Interviewer: The target is a NO VEIN domain-containing protein from Streptomyces, possibly just one domain of it: MGNDSLGYDFLIHDGDRTLLYEVKASTGDRGEFELGESEVERASHLRPDETYTIVYVTRVLDRTHRRITPLPNPFSAPGLAGYRLVGTAMRLRFELPPR

The starting binder is a nanobody: QVKLEESGGGSVQAGGSLRLSCAASGHDFILLLMGWFRQVPGKEREGVARIETLLDSPWYADSVRDRFTISQDNAKNTVYLQMNSLKLEDTAIYYCTLIELPSVRSGSTSIVWGQGTQVTVSS

This is the structural model for those sequences.
């Protein structure tokens, strides 16, 4: 919650690049998440030296079976190809890799 | 906490090669960034090479870009730095570093530093 106005959860400055990460999680294996207004604003207006990565966590409450899947910025070329908008908010559906 | 095991340092003549390795171990952690800084005594530490581990995206300092290659074995939480065409100015202590995804309790990212390994390039 603390950095909702920033549109990302974590930032790393690494040499001449800036790595932005947004964590999204599910208690199950569902491949959907919602982006808030600040996240949409940030992810759609990156500088050339910035990247924006969704870190998607399935089964987040189950330490034995939870999995981390890095997903592209929804507004990048891979993101535009790999996500579908669903519902009335910025809710994005995607296919998870096979287990 | 996450621990780093460094290996591969040593002495070599200019023009030679060395390969550094660094393995991360510990409980349930997710690596975001891993790689090397170096320090010549009396100077500030400088970044050498790092790899963003989720997307396998390397970064190199300009001084090493065409001579050094960073790679990872994600299954082993291990990174490798292949150092070719070594120069006298590459002599330094090389520190493996990593940044992991912060826990809810910590709330912030921080750099974990290894103990360092000496690389010495002689003429």
């Amino acid at each position: 919650m603390g950095n909702d106005s920033l549109g990302y959860d974590f930032l790393i400055h690494d040499g001449d690049r800036t790595l932005l990460y947004e964590v999204k999680a599910s208690t199950g294996d569902r491949g959907e998440f919602e982006l808030g207004e600040s996240e949409v604003e940030r992810a759609s207006h990156l500088r050339p030296d910035e990247t924006y990565t969704i870190v998607y966590v399935t089964r987040v409450l189950d330490r034995t079976h939870r999995r981390i899947t890095p997903l592209p910025n929804p507004f990048s070329a891979p993101g535009l190809a790999g996500y579908r908008l669903v519902g009335t908010a910025m809710r994005l559906r995607f296919e998870l890799p096979p287990r | 906490q996450v621990k780093l095991e460094e290996s591969g340092g040593g002495s070599v003549q200019a023009g030679g090669s060395l390969r550094l390795s660094c393995a991360a171990s510990g409980h349930d952690f997710i690596l975001l960034l891993m790689g090397w800084f170096r320090q010549v005594p009396g100077k500030e530490r400088e970044g050498v090479a790092r790899i963003e581990t989720l997307l396998d995206s390397p970064w190199y300092a300009d001084s090493v870009r065409d001579r050094f290659t960073i790679s990872q074995d994600n299954a082993k939480n291990t990174v490798y730095l292949q150092m070719n065409s070594l120069k006298l100015e590459d002599t330094a202590i090389y520190y493996c570093t990593l940044i992991e995804l912060p826990s809810v309790r910590s709330g912030s990212t921080s750099i974990v530093w290894g103990q360092g390994t000496q690389v010495t390039v002689s003429s």

How does it sit?

Designer: Mostly against the target's strands. In CDR1, I30, L32 and L33 cover target I68, Y21 and I12, while D28 pairs with target arginines. In CDR2, R50 forms a salt bridge with target D14, E52 hydrogen-bonds to target Y21, L54 and L55 lie against target P70, and S57 and W59 meet target residues 15 to 17. CDR3 reaches target F10 and I12. Numbering runs sequentially along each chain, without an antibody scheme. All structures and effects on binding here come from computation, not measurement.

Interviewer: What does the first round, D28W/S57D, do?

Designer: D28 has salt bridges to target R63 and R66, and S57 hydrogen-bonds to target R17. The pair is predicted to strengthen binding and becomes the reference, the design that further swaps build on. D57 keeps a backbone hydrogen bond to R17 and adds a salt bridge, a plausible source of the gain. W28 finds no lasting contact, but binder F29 settles against target R66, while binder P102 leaves target F10.

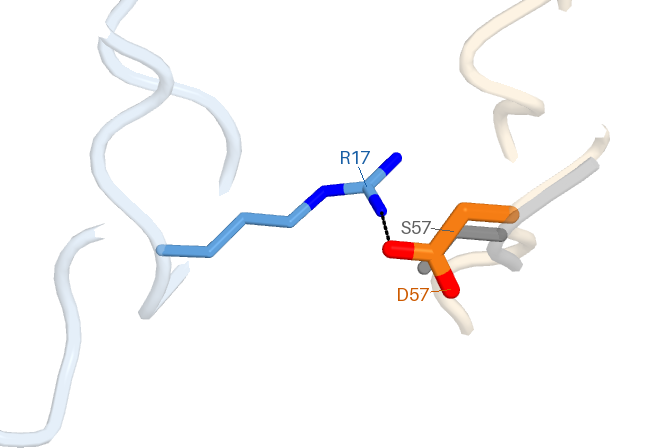
S57D beside target R17, with the old side chain gray, the new one orange and target residues blue. Throughout, dashed lines are the polar contacts of just the one model drawn; some don't hold up in repeat predictions, and the text doesn't count them.

Interviewer: What about L32Y/P58N?

Designer: L32 now nestles among target F10, I12 and Y21, while P58 grazes target R17. This variant is expected to be a much weaker binder. It has no reliable pose, so its contacts are unknown. Tyrosine may crowd the hydrophobic patch, or losing proline may loosen CDR2.

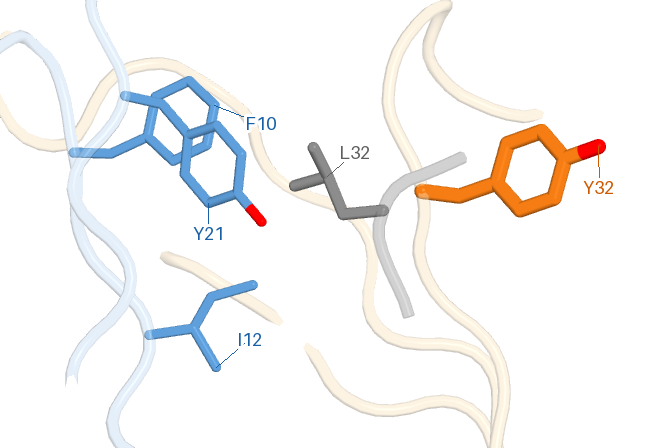
L32Y overlaid on the reference pose, with target F10, I12 and Y21.

Interviewer: And F29I/R50K?

Designer: F29 rests on target V57 and R66, and R50 pairs with target D14. Together the swaps are predicted to weaken binding sharply, leaving the placement uncertain. Lysine keeps the charge but lacks arginine's forked hydrogen-bonding tip, and isoleucine lacks the flat ring. Either could matter.

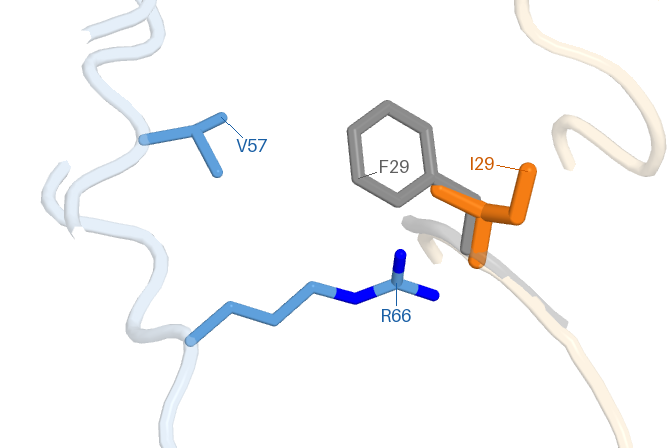
F29I overlaid on the reference pose, with target V57 and R66.

Interviewer: How does R50A/I99V fare?

Designer: Besides R50 at target D14, this alters I99, which leans on target I12. I expect a far weaker binder, and no dependable pose emerges. Alanine cannot form the salt bridge, and valine may fall short of I12.

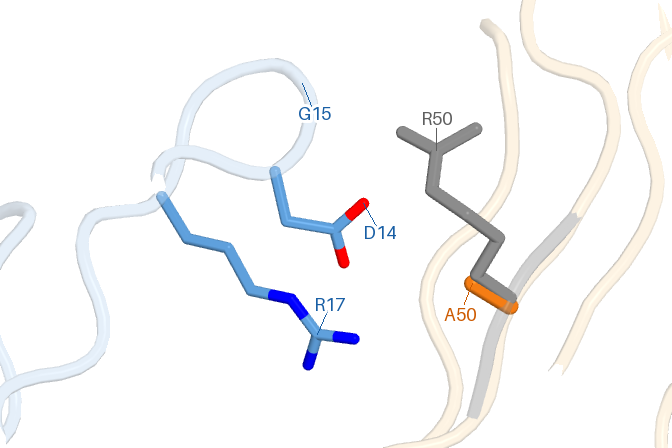
R50A overlaid on the reference pose, with target D14, G15 and R17.

Interviewer: Next is L32V/I51V.

Designer: L32 sits on target F10, I12 and Y21, whereas I51 only brushes target R17. Trimming both is predicted to weaken binding greatly, with no trustworthy pose. I suspect position 32 more, since it has more contact to lose, but I51 may support the loop from within.

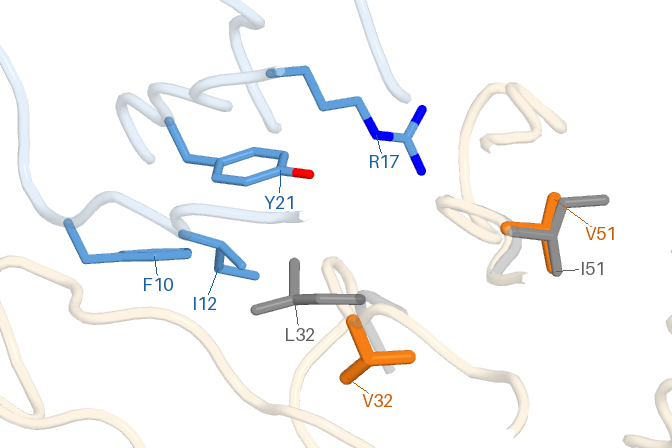
L32V/I51V overlaid on the reference pose, with target F10, I12, R17 and Y21.

Interviewer: What happens with W59Q/I99Y?

Designer: W59 lies over target G15 and R17 and hydrogen-bonds to target D16, while I99 touches target I12. A much weaker binder is expected, and its position is unresolved. Glutamine can hydrogen-bond but cannot supply tryptophan's broad face, and tyrosine may be too bulky beside I12.

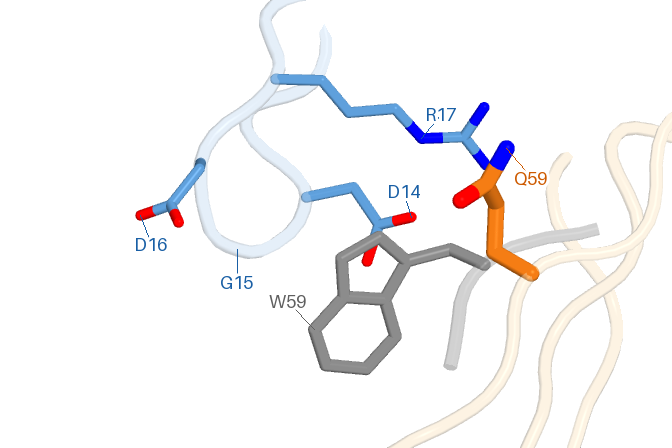
W59Q with target D14, G15, D16 and R17.

Interviewer: And L32V/R50N?

Designer: These residues meet the target's F10, I12 and Y21 patch and its D14, respectively. Binding is predicted to weaken severely, without a clear pose. Asparagine has neither arginine's charge nor its reach, but L32V has already appeared in a losing pair, so the cause is ambiguous.

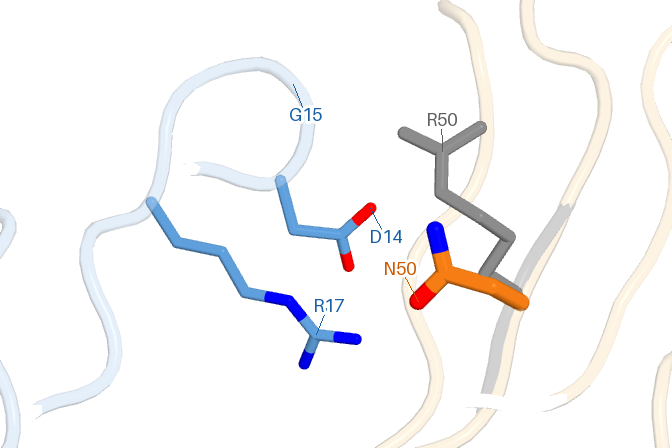
R50N overlaid on the reference pose, with target D14, G15 and R17.

Interviewer: Where does L33P/L55M lead?

Designer: L33 contacts target D14, and L55 contacts target P70. The result is expected to be a far weaker binder, with no settled placement. Proline removes a backbone hydrogen-bond donor and could distort the end of CDR1. Methionine seems the milder change, though it isn't tested alone.

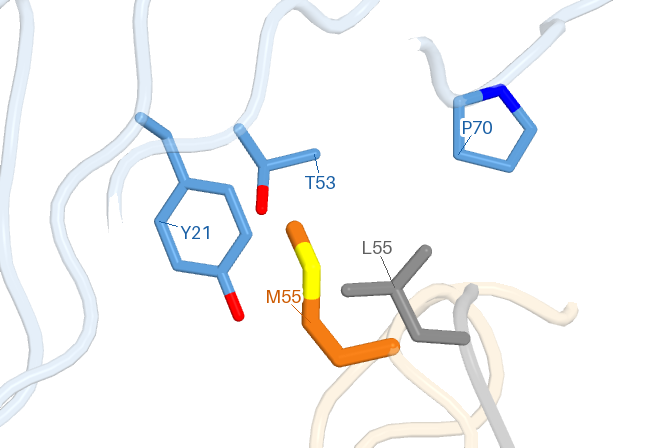
L55M overlaid on the reference pose, with target Y21, T53 and P70.

Interviewer: What about R50D/L55N?

Designer: The original side chains meet target D14 and P70, respectively. Replacing them is predicted to weaken binding drastically, and the pose is uncertain. Aspartate would face a like charge, while polar asparagine is probably a poor partner for proline's hydrocarbon ring.

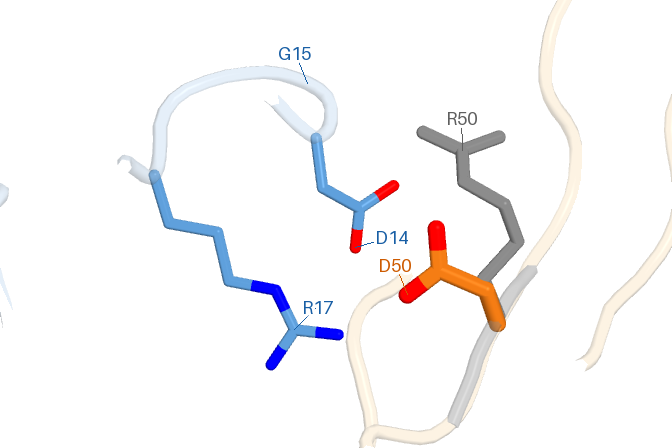
R50D overlaid on the reference pose, with target D14, G15 and R17.

Interviewer: Then I30G/L54I?

Designer: I30 rests against target I68, and L54 spans target V55 and P70. I expect a much weaker binder here, and the model cannot place it reliably. Glycine removes a hydrophobic side chain altogether, and isoleucine branches closer to the backbone than leucine, which may spoil the fit.

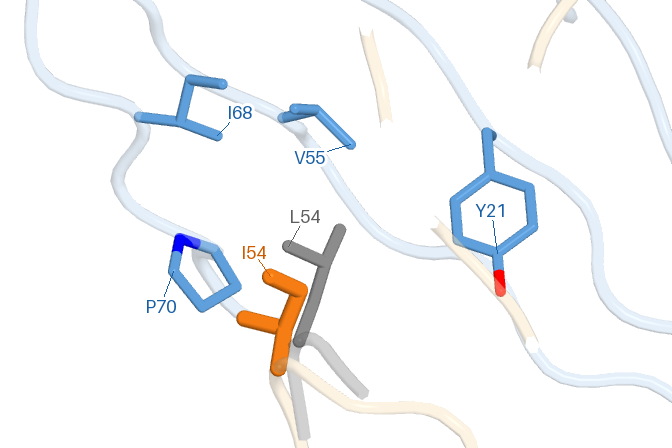
L54I overlaid on the reference pose, with target Y21, V55, I68 and P70.

Interviewer: How about F29E/D57G?

Designer: F29 covers target V57 and R66, and binder D57 holds target R17 by salt bridge and backbone hydrogen bond. The combination is predicted to weaken binding heavily, with no credible pose. Glutamate could pair with R66 but would cover the valine poorly, and glycine offers R17 no side chain.

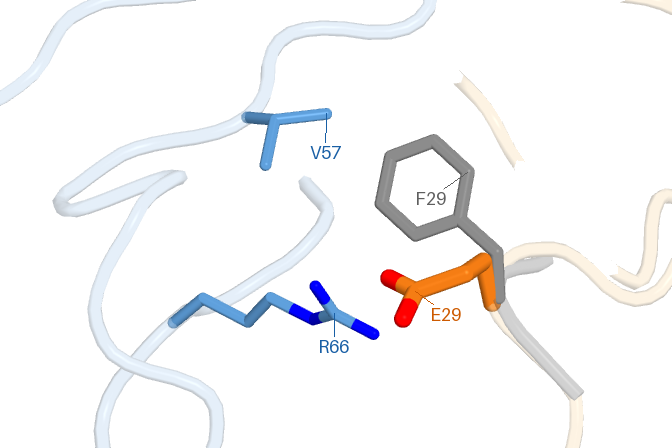
F29E overlaid on the reference pose, with target V57 and R66.

Interviewer: What does D57W/T109I do?

Designer: D57 has that salt bridge to target R17, and T109 in CDR3 touches target F10. This design is expected to be a stronger binder and becomes the reference. W57 keeps the backbone hydrogen bond and spreads over target R17, L19 and T51, although binder W59 loses its packing against R17. I109 reaches both target F10 and I12. Added nonpolar contact probably outweighs the lost salt bridge, but I can't divide the credit between the swaps.

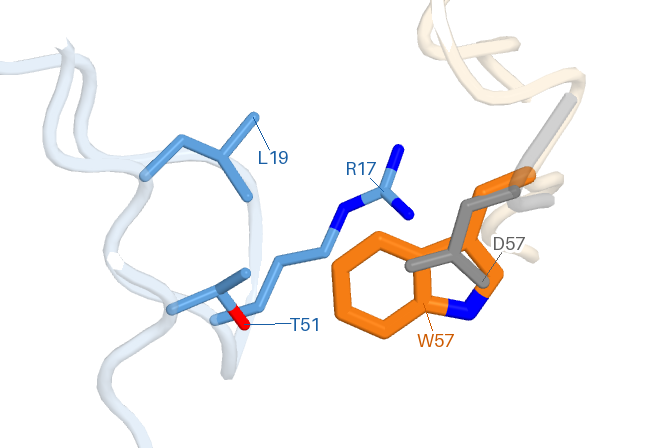
D57W with target R17, L19 and T51.

Interviewer: And L32A/E52R on that reference?

Designer: L32 contacts target F10, I12 and Y21, while E52 lies against target L19 and Y21 and hydrogen-bonds to that tyrosine. The pair is predicted to weaken binding a great deal, leaving no convincing pose. Alanine probably leaves a gap, and arginine cannot accept a hydrogen bond as glutamate does.

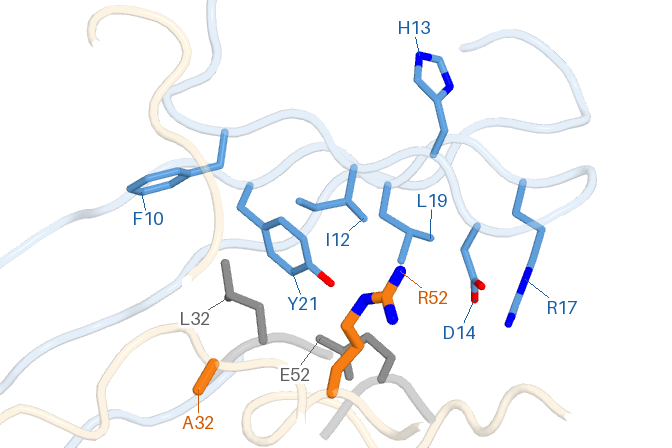
L32A/E52R with target F10, I12, H13, D14, R17, L19 and Y21.

Interviewer: What comes of F29Y/P58T?

Designer: F29 sits on target V57 and R66, and P58 skims target R17. A far weaker binder is expected, again with an unresolved pose. The old contacts don't readily explain so large a drop. The added hydroxyl may fit badly, or the proline may be needed to shape CDR2.

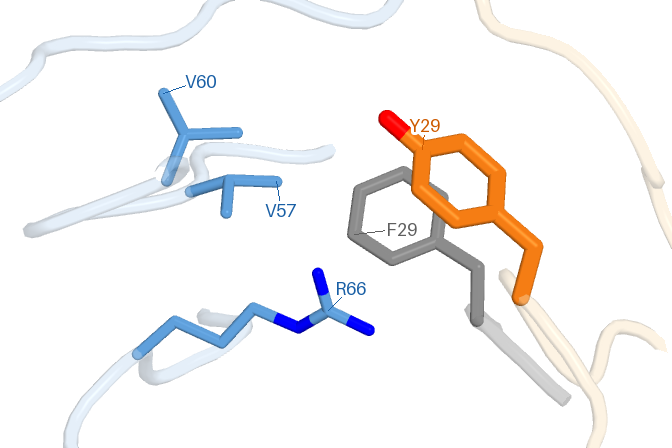
F29Y overlaid on the reference pose, with target V57, V60 and R66.

Interviewer: Now L54I/L101G?

Designer: L54 touches target V55 and P70, and L101 touches target F10. These swaps are predicted to weaken binding substantially. I54 keeps P70 but loses V55, and G101 makes no lasting contact. Binder F29 also leaves target V57, and binder L55 leaves P70. Binder L33 and P102 pick up target I12 and F10, and P58 gains a backbone hydrogen bond to target R17, but these apparently don't repay the lost hydrophobic packing.

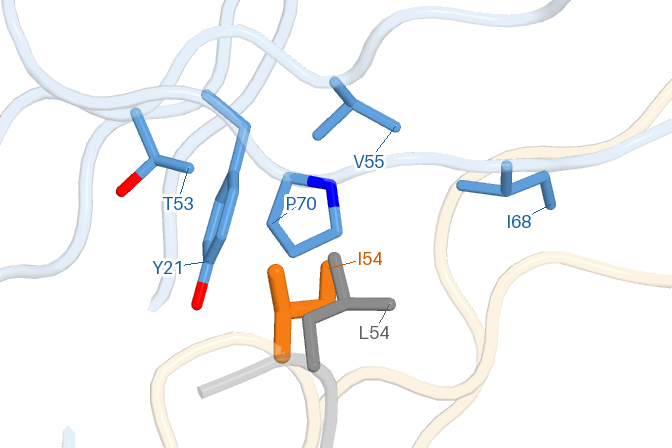
L54I with target Y21, T53, V55, I68 and P70.

Interviewer: What about H27W/R50Y?

Designer: H27 has no regular partner on the target, and R50 pairs with target D14. The variant is expected to be a much weaker binder and cannot be placed with confidence. Tyrosine lacks the positive charge. Lysine, alanine, asparagine and aspartate at 50 also accompany large predicted losses, suggesting a need for arginine itself, though each comes with a second swap.

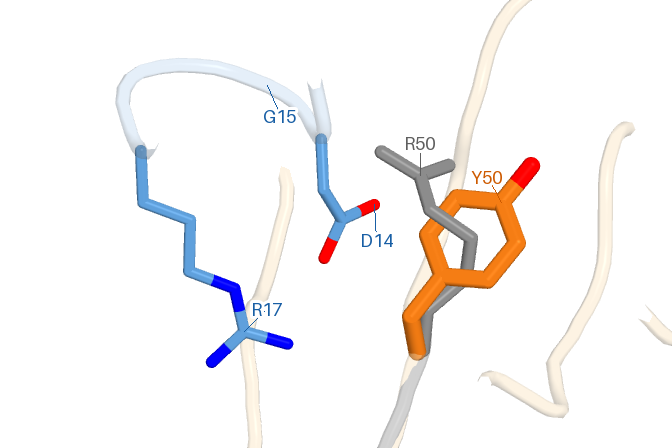
R50Y overlaid on the reference pose, with target D14, G15 and R17.

Interviewer: And I109L/I111E?

Designer: I109 lies on target F10 and I12, while I111 has no consistent target contact. The change is predicted to strengthen binding, so it becomes the reference. L109 touches the same residues and E111 stays clear of the target, so the contacts don't explain the gain. Leucine may fit more comfortably, or glutamate may act indirectly.

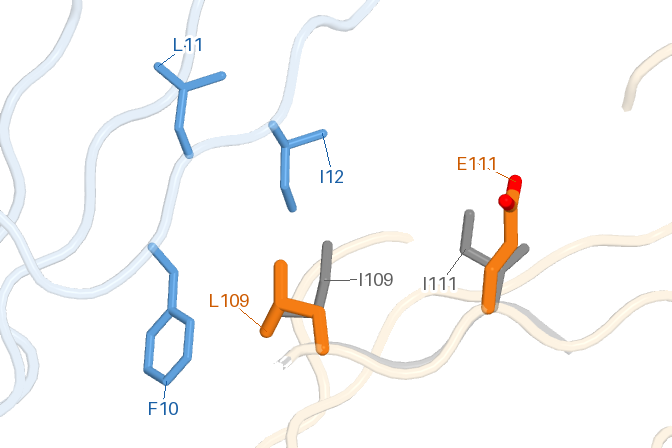
I109L/I111E with target F10, L11 and I12.

Interviewer: How does L33N/L109F turn out?

Designer: L33 rests against target D14, and L109 against target F10 and I12. I expect a far weaker binder. N33 hydrogen-bonds to D14 and touches I12, and binder P58 gains a backbone hydrogen bond to target R17. However, F109 leaves its patch and merely grazes target L11, and binder L32 loses target Y21. The ring may be too large for that spot, with the new hydrogen bonds failing to compensate.

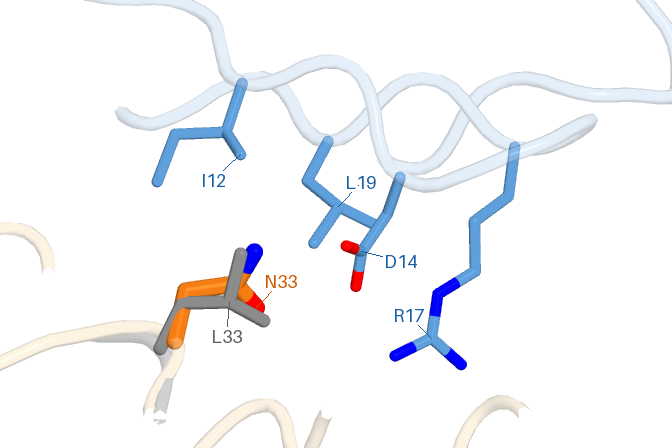
L33N with target I12, D14, R17 and L19.

Interviewer: Which design is best overall?

Designer: The reference carrying D28W/S57W/T109L/I111E relative to the start: QVKLEESGGGSVQAGGSLRLSCAASGHWFILLLMGWFRQVPGKEREGVARIETLLDWPWYADSVRDRFTISQDNAKNTVYLQMNSLKLEDTAIYYCTLIELPSVRSGSLSEVWGQGTQVTVSS

It is expected to be a much stronger binder than the starting design, and its modelled interface is confident. In it, binder W59 again lies against target R17, and binder V104 touches target V60.

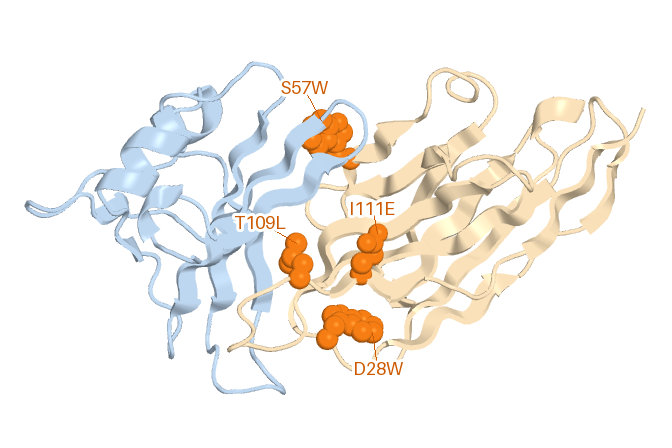
The whole final complex, with the target pale blue, the binder pale orange and side chains that differ from the start as orange spheres.

Interviewer: So what does this target want from a binder?

Designer: The predictions favor well-fitted hydrophobic side chains on its strands. Binder L32, I99, L101 and L109 cover the patch formed by target F10, I12 and Y21. Binder I30, L54 and L55 cover target I68, V55 and P70, and F29 lays its ring on target V57 and R66.

Around the target's turn, they favor arginine at binder 50 and leucine at 33 against target D14, with tryptophans at 57 and 59 over target R17. Hydrogen bonds from binder 57's backbone to R17, W59 to target D16 and E52 to target Y21 complete the set. The starting salt bridges from binder 28 appear dispensable.

The predictions argue against replacing R50, resizing L32, altering F29 or P58, putting isoleucine at 54 or phenylalanine at 109, and cutting contact residues down to glycine. Because the swaps come in pairs, each of those single-position warnings remains an inference.